# Nanobody mutations at a tryptophan-bearing surface of Rpo5

An exposed tryptophan, flanked by nonpolar and basic side chains, marks this site on Rpo5, a DNA-directed RNA polymerase subunit from Pyrobaculum aerophilum. All structures and binding outcomes here are computed predictions, not experimental measurements.

Target sequence: MSRISLGVKEVTVIPREEAKELLKRMKLRPWQLPWIRASDPLAQKAGAKPGDVLKIVRESPTAGEAVVYRLVVPG

Starting nanobody: QVQLQESGGGLVQPGGSLRLSCAASGFPVFFAIMGWFRQAPGKEREFVAASLALRGTTNYADSVKGRFTISTDNAKNTVYLQMNSLNSGDTAVYYCAATENIWGSGLKEEDYDYWGQGTQVTVSS

Co-folded model of the target and the binder:
Amino acid sequence: MSRISLGVKEVTVIPREEAKELLKRMKLRPWQLPWIRASDPLAQKAGAKPGDVLKIVRESPTAGEAVVYRLVVPG
Amino acid sequence: QVQLQESGGGLVQPGGSLRLSCAASGFPVFFAIMGWFRQAPGKEREFVAASLALRGTTNYADSVKGRFTISTDNAKNTVYLQMNSLNSGDTAVYYCAATENIWGSGLKEEDYDYWGQGTQVTVSS
């Protein structure tokens, strides 16, 4: 596991108002967000349910952080 | 180019049943709040039923609970309203509505961005 340079630093469900603003900023409709299943260990760690938007903060090789967002879907 | 097309309205006797259909295009119904509203002559348009398949949730107006069932067929991108035990109070134009704001309540007209043109349901003896 010493070769894995990317780790998840934080995973949270973002508030609904923040999710709406995110979609407006990215000019995306909800179904156009990348998905994550509710059964995924990251979604479960955050207590996420279908319809929630998950914020995942990862370590970046360029000494920063990478933030990704996922729509939680059933499964 | 979102479109909603209702069908299935008509004349029915009291106690009868009808199934309304709403075929949607331009978005997947699975990821939208889909709603049914109705408007009787001289009255304000009122909420009937709503669903969000993504969350597995449904809501019904008290006046239709136990008689009406909203459902979706994701393969056909279509929403249905099964109406049973119809009475004269159910006479109205029925509207299909949709919003991609999945965090709204779906209980109010202003929650919805897209509307069909309506289909007439008439319950008479």
């Amino acid at each position: 596991m010493s070769r894995i340079s990317l780790g998840v630093k934080e995973v949270t469900v973002i508030p609904r108002e923040e999710a709406k603003e995110l979609l407006k900023r990215m000019k995306l409709r909800p179904w156009q967000l990348p998905w994550i299943r509710a059964s995924d260990p990251l979604a479960q760690k955050a207590g996420a349910k279908p319809g929630d938007v998950l914020k995942i903060v990862r370590e970046s090789p360029t000494a920063g952080e990478a933030v990704v967002y996922r729509l939680v879907v059933p499964g | 180019q979102v479109q909603l097309q209702e069908s299935g309205g008509g004349l029915v006797q009291p106690g009868g049943s009808l199934r309304l259909s709403c075929a949607a295009s331009g978005f997947p119904v699975f990821f939208a709040i889909m709603g049914w509203f109705r408007q009787a002559p001289g009255k304000e348009r009122e909420f009937v039923a709503a669903s969000l398949a993504l969350r597995g949730t449904t809501n019904y107006a008290d006046s239709v609970k136990g008689r009406f069932t909203i459902s979706t067929d994701n393969a056909k991108n279509t929403v249905y309203l099964q109406m049973n035990s119809l009475n004269s109070g159910d006479t109205a134009v029925y509207y299909c509505a949709a919003t991609e704001n999945i965090w709204g309540s779906g209980l109010k007209e202003e929650d919805y961005d897209y509307w069909g043109q309506g289909t007439q349901v008439t319950v008479s003896s």

Numbering is sequential along each chain, not by an antibody scheme. Each round mutates the current lead, initially the starting nanobody.

## CDR3 and the basic side chains

Round 1 makes E100Q+N101F. Binder E100 forms a salt bridge with target R29 and a hydrogen bond to target W31, while binder N101 touches target K20. The variant, modelled in complex, is seemingly a much weaker binder. Q100 hydrogen-bonds to target R29 and F101 still meets target K20, but leaving neither position acidic may be costly beside these basic residues.

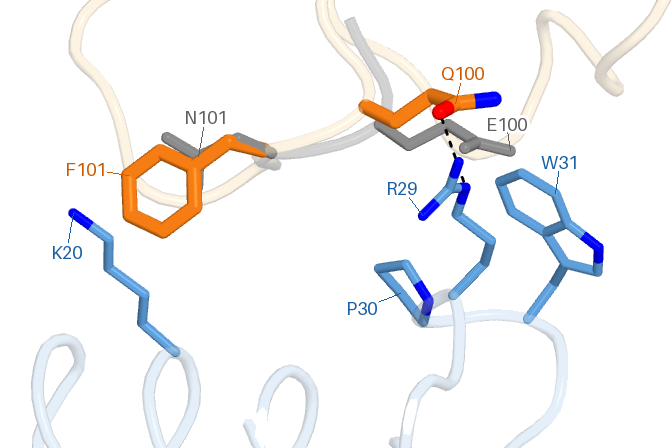
E100Q+N101F beside target K20, R29, P30 and W31, with old side chains gray, new ones orange and target residues blue. In every panel, a dashed line is a polar contact in that particular model; the text counts only contacts that most of the models share.

## CDR1, CDR2 and the nonpolar face

Round 2 makes P28V+F31W. Binder P28 rests on target W31, and binder F31 spans target W31, W35, L71 and V73. Predicted affinity turns out far lower. V28 finds no stable contact, and both the new tryptophan and binder L54 lose target L71, suggesting that the larger ring fits poorly.

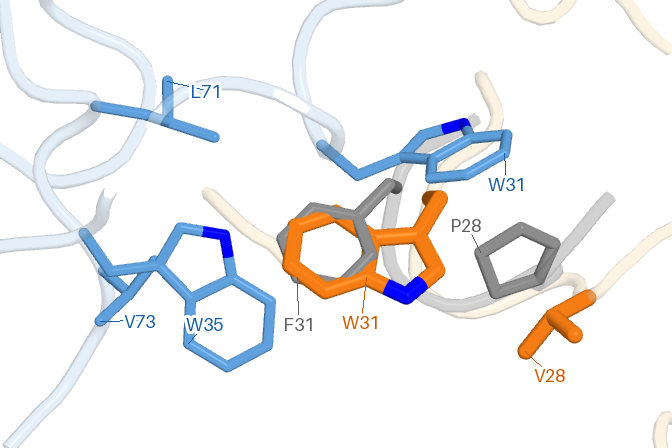
P28V+F31W beside target W31, W35, L71 and V73.

Round 3 makes F30L+F31Y+L54K. Binder F30 touches target P74, while F31 and L54 share target L71 and V73. The variant is expected to bind far less well than the current lead. It cannot be placed reliably, though a hydroxyl and a charge plausibly suit this nonpolar patch badly.

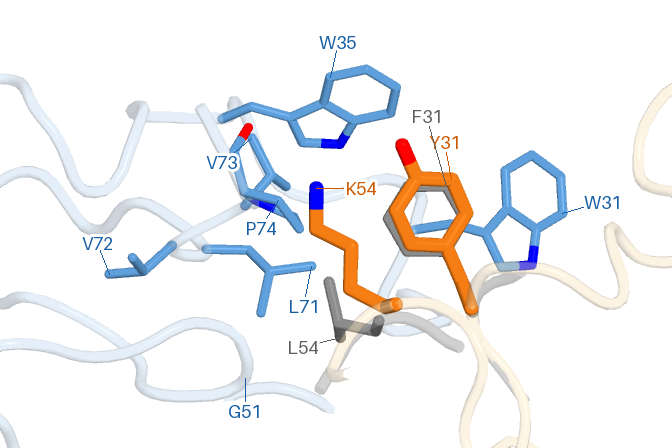
F31Y+L54K, overlaid on the earlier pose, near target W31, W35, L71 and V73.

Round 4 makes F31V+R55I, replacing the ring against the target's tryptophans and an arginine against target G51. The modelled variant appears to bind much more weakly. V31 keeps both tryptophans but misses target L71 and V73, and I55 meets target P50. Valine may be too short to span the patch.

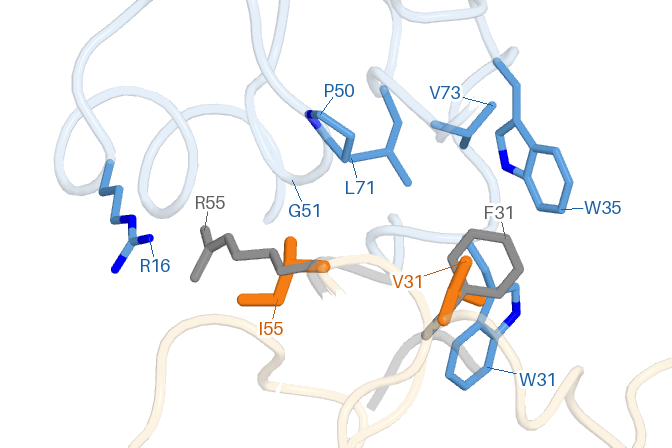
F31V+R55I beside target W31, W35, P50, G51, L71 and V73.

Round 5 makes P28S+R55I+I102L, at residues touching target W31, G51 and P30, respectively. Computed affinity falls sharply. No dependable binding geometry emerges, so contacts cannot explain the drop.

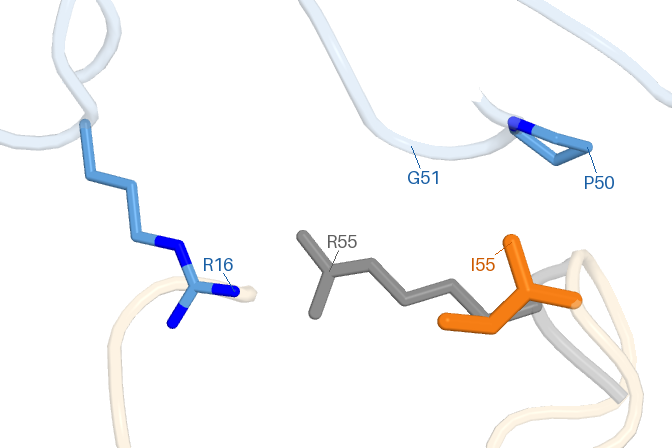
R55I, overlaid on the earlier pose, near target R16, P50 and G51.

Round 6 makes L54V+I102Y. Binder L54 covers target G51, L71 and V73, and I102 lies against target P30. Given these mutations, binding is expected to fall far short of the current lead's. V54 loses target L71 and V73. Y102 gains a hydrogen bond to the target G51 backbone as binder W103 loses its own. New polar contacts, including a salt bridge from binder R55 to target D52, apparently do not repay the lost packing.

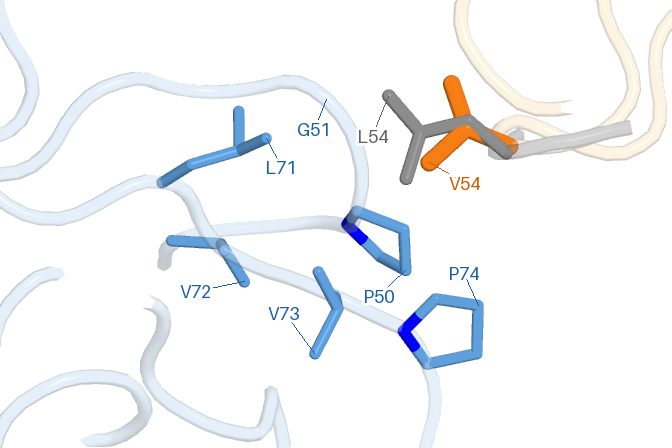
L54V beside target P50, G51, L71 and V73.

## CDR3 against the target helix

Round 7 makes E100D+W103F+K108R. Binder E100 pairs with target R29, and K108 has no lasting contact. W103 lies across target R16, A19, K20, L23 and V53 and hydrogen-bonds to the target G51 backbone. Modelled in complex, the variant is seemingly a stronger binder, and it becomes the current lead.

D100 keeps the salt bridge and touches target P30 and W31. F103 retains the helix contacts but gives up target V53 and the hydrogen bond. The smaller side chains may seat the loop better, although no mutation can be credited alone.

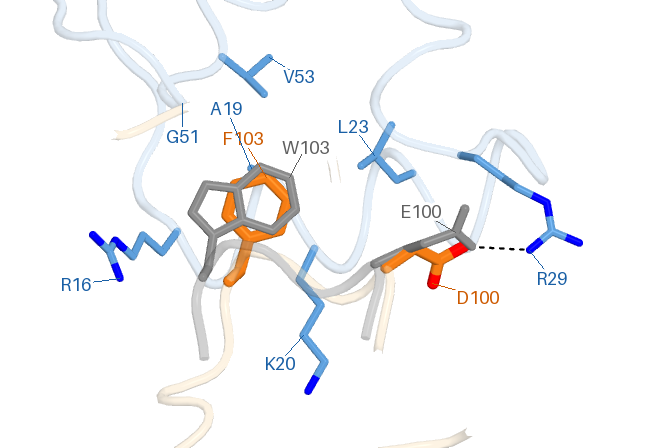
E100D+W103F beside target R16, A19, K20, L23 and R29.

## The CDR1 rings and the CDR2 arginine

Round 8 makes P28E+F30Y, where the old residues touch target W31 and P74, respectively. Predicted affinity turns out much lower. The binder's placement is uncertain, but added polarity may disfavor these ring-to-ring contacts.

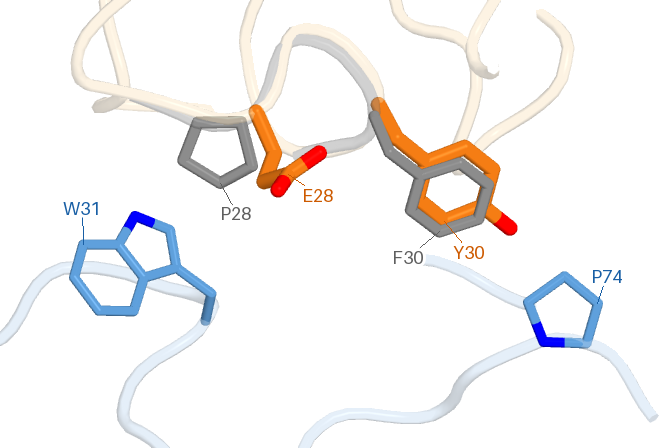
P28E+F30Y beside target W31 and P74.

Round 9 makes F30L+R55N+I102V. Binder F30 and I102 meet target P74 and P30, respectively, while R55 hydrogen-bonds to the target G51 backbone near the like-charged target R16. The variant is expected to trail the current lead badly in binding. No trustworthy complex results, and the smaller side chains may simply fail to reach their partners.

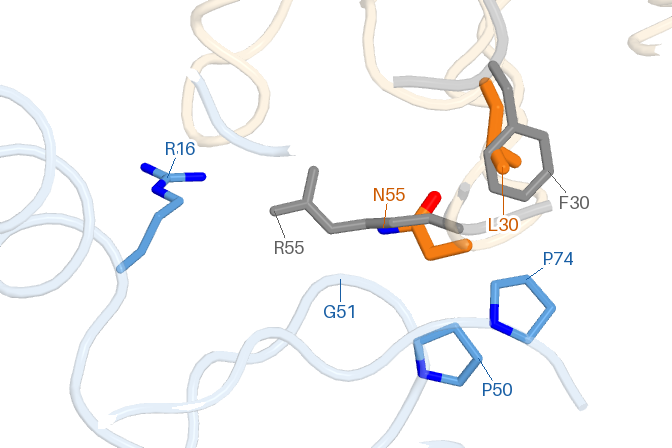
F30L+R55N beside target R16, P50, G51 and P74.

Round 10 makes F31Y+R55Y. Binder F31 now contacts target W31, W35 and L71, and R55 bonds to target G51. The modelled variant seems a far weaker binder, with no settled orientation. As in round 3, a hydroxyl at binder position 31 may be unwelcome, though neither round isolates it.

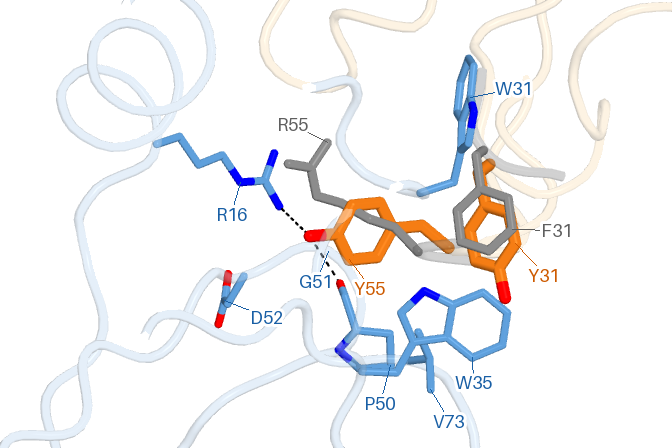
F31Y+R55Y beside target R16, W31, W35 and G51.

Round 11 makes L54F+R55Y. Both old residues meet target G51, and L54 also reaches target L71 and V73. Computed affinity drops steeply. The geometry is unresolved, but adjacent aromatic rings could crowd this stretch of target backbone.

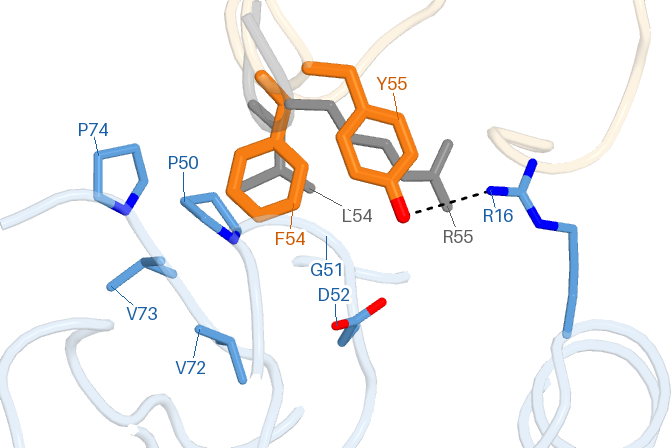
L54F+R55Y beside target P50, G51, D52 and V73.

Round 12 makes P28F+R55K+D100K. Binder P28 touches target W31, R55 bonds to target G51, and D100 pairs with target R29. Expected binding falls far below the current lead's. Contacts cannot be assigned with confidence, though repulsion between the new K100 and target R29 is a plausible contributor.

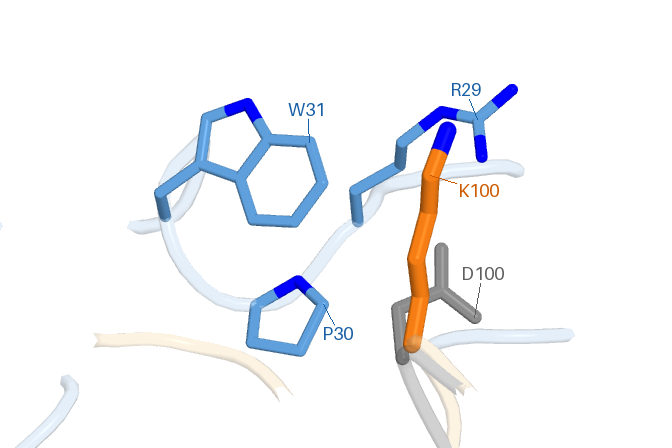
D100K, overlaid on the earlier pose, near target R29, P30 and W31.

Round 13 makes P28G+F31W, at residues that both lean on target W31. In the modelled complex, the variant appears to bind much more weakly. G28 makes no consistent contact, and binder F27 loses target W31. The new tryptophan touches target W31 and V73 but misses W35 and L71. A looser loop and an oversized ring may both contribute.

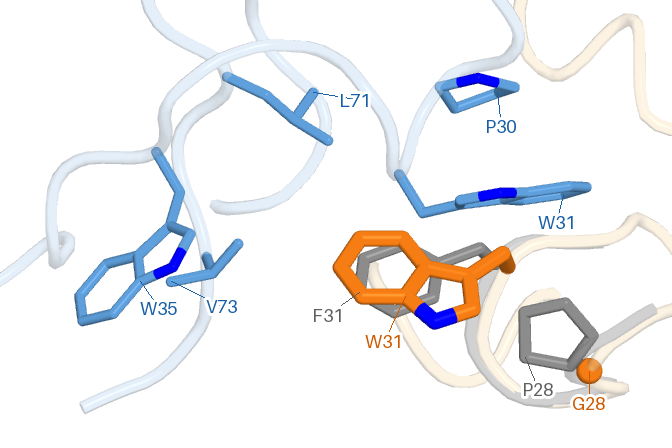
P28G+F31W beside target W31, W35, L71 and V73.

## Binder position 100 and its surroundings

Round 14 makes D100F+N101D. Binder D100 forms a salt bridge with target R29 and touches target P30 and W31, while N101 only grazes target K20. Predicted affinity turns out higher, and this variant becomes the current lead.

F100 lies against target R29 and W31, and D101 forms a salt bridge with target K20. The pair probably divides the work: the ring suits the flat faces of arginine and tryptophan, while the relocated acid finds another basic partner.

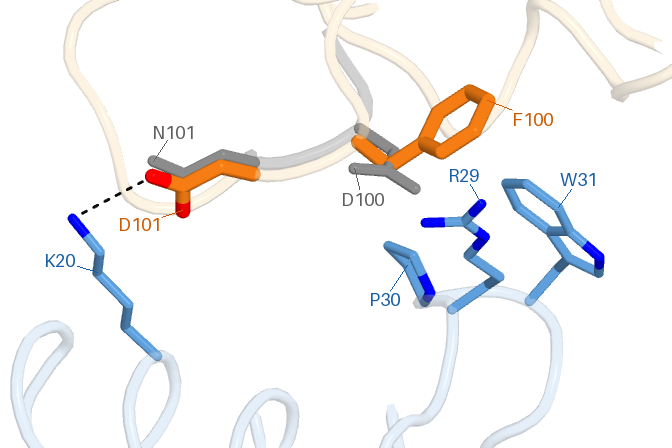
D100F+N101D beside target K20, R29, P30 and W31.

Round 15 makes F31V+F100Y+I102L. Binder F31 and F100 both contact target W31, and I102 meets target P30. The variant is expected to fall far short of the current lead in binding. Its position is poorly defined, but losing the F31 ring may hurt, as suspected in round 4.

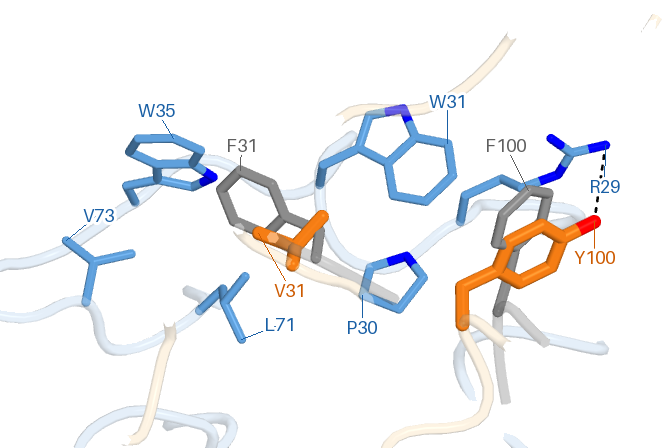
F31V+F100Y, overlaid on the earlier pose, near target R29, W31, W35 and L71.

Round 16 makes R55L+F100L+I102L. Binder R55 bonds to target G51, F100 covers target R29 and W31, and I102 touches target P30. The modelled variant is seemingly a much weaker binder. No reliable arrangement emerges, though leucine offers neither a side-chain hydrogen bond nor an aromatic face, and either loss could matter.

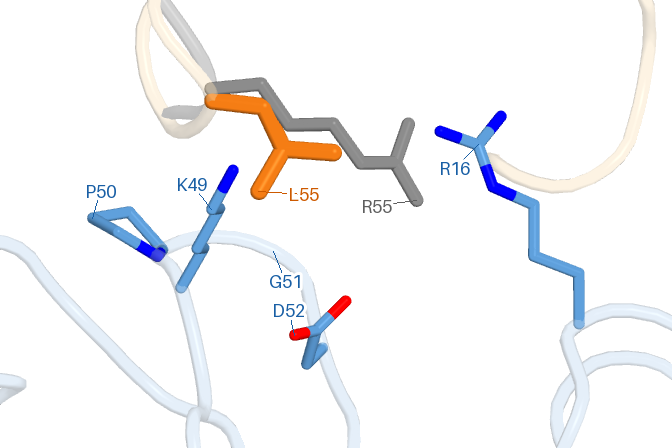
R55L, overlaid on the earlier pose, near target R16, P50, G51 and D52.

Round 17 makes I33L+F100E+E109P. Of the old residues, only F100 steadily touches the target, at R29 and W31. Predicted affinity turns out far lower. E100 restores the salt bridge to target R29, while binder F103 loses a contact with target V53 that the current lead has. An acid may serve less well than a ring beside D101, or the other mutations may distort the loops.

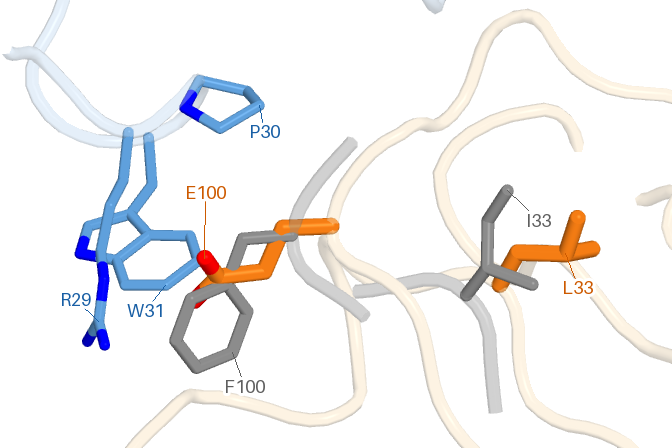
I33L+F100E with target R29, P30 and W31.

## The whole interface

The best design comes from round 14. It differs from the start by E100F+N101D+W103F+K108R and is predicted to bind more strongly, with a confidently modelled interface.

Final sequence: QVQLQESGGGLVQPGGSLRLSCAASGFPVFFAIMGWFRQAPGKEREFVAASLALRGTTNYADSVKGRFTISTDNAKNTVYLQMNSLNSGDTAVYYCAATFDIFGSGLREEDYDYWGQGTQVTVSS

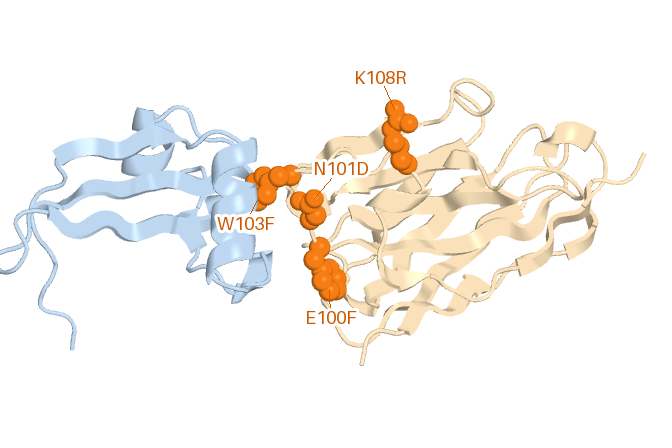
The final complex, with the target pale blue, the binder pale orange and side chains that differ from the start as orange spheres.

The predictions favor surrounding target W31 with nonpolar rings, here binder F27, P28, F31 and F100. Binder F30 and I102 cover target P74 and P30, L54 reaches target L71 and V73, and R55 hydrogen-bonds to the target G51 backbone. In CDR3, the preferred arrangement is phenylalanine at 100, an acid at 101 facing target K20, and phenylalanine at 103 against the helix.

Because mutations always come in groups, individual preferences remain inferences. The predictions disfavor variants that replace binder P28, F30, R55 or I102, resize or add polarity to F31 or L54, or leave positions 100 and 101 without an acid.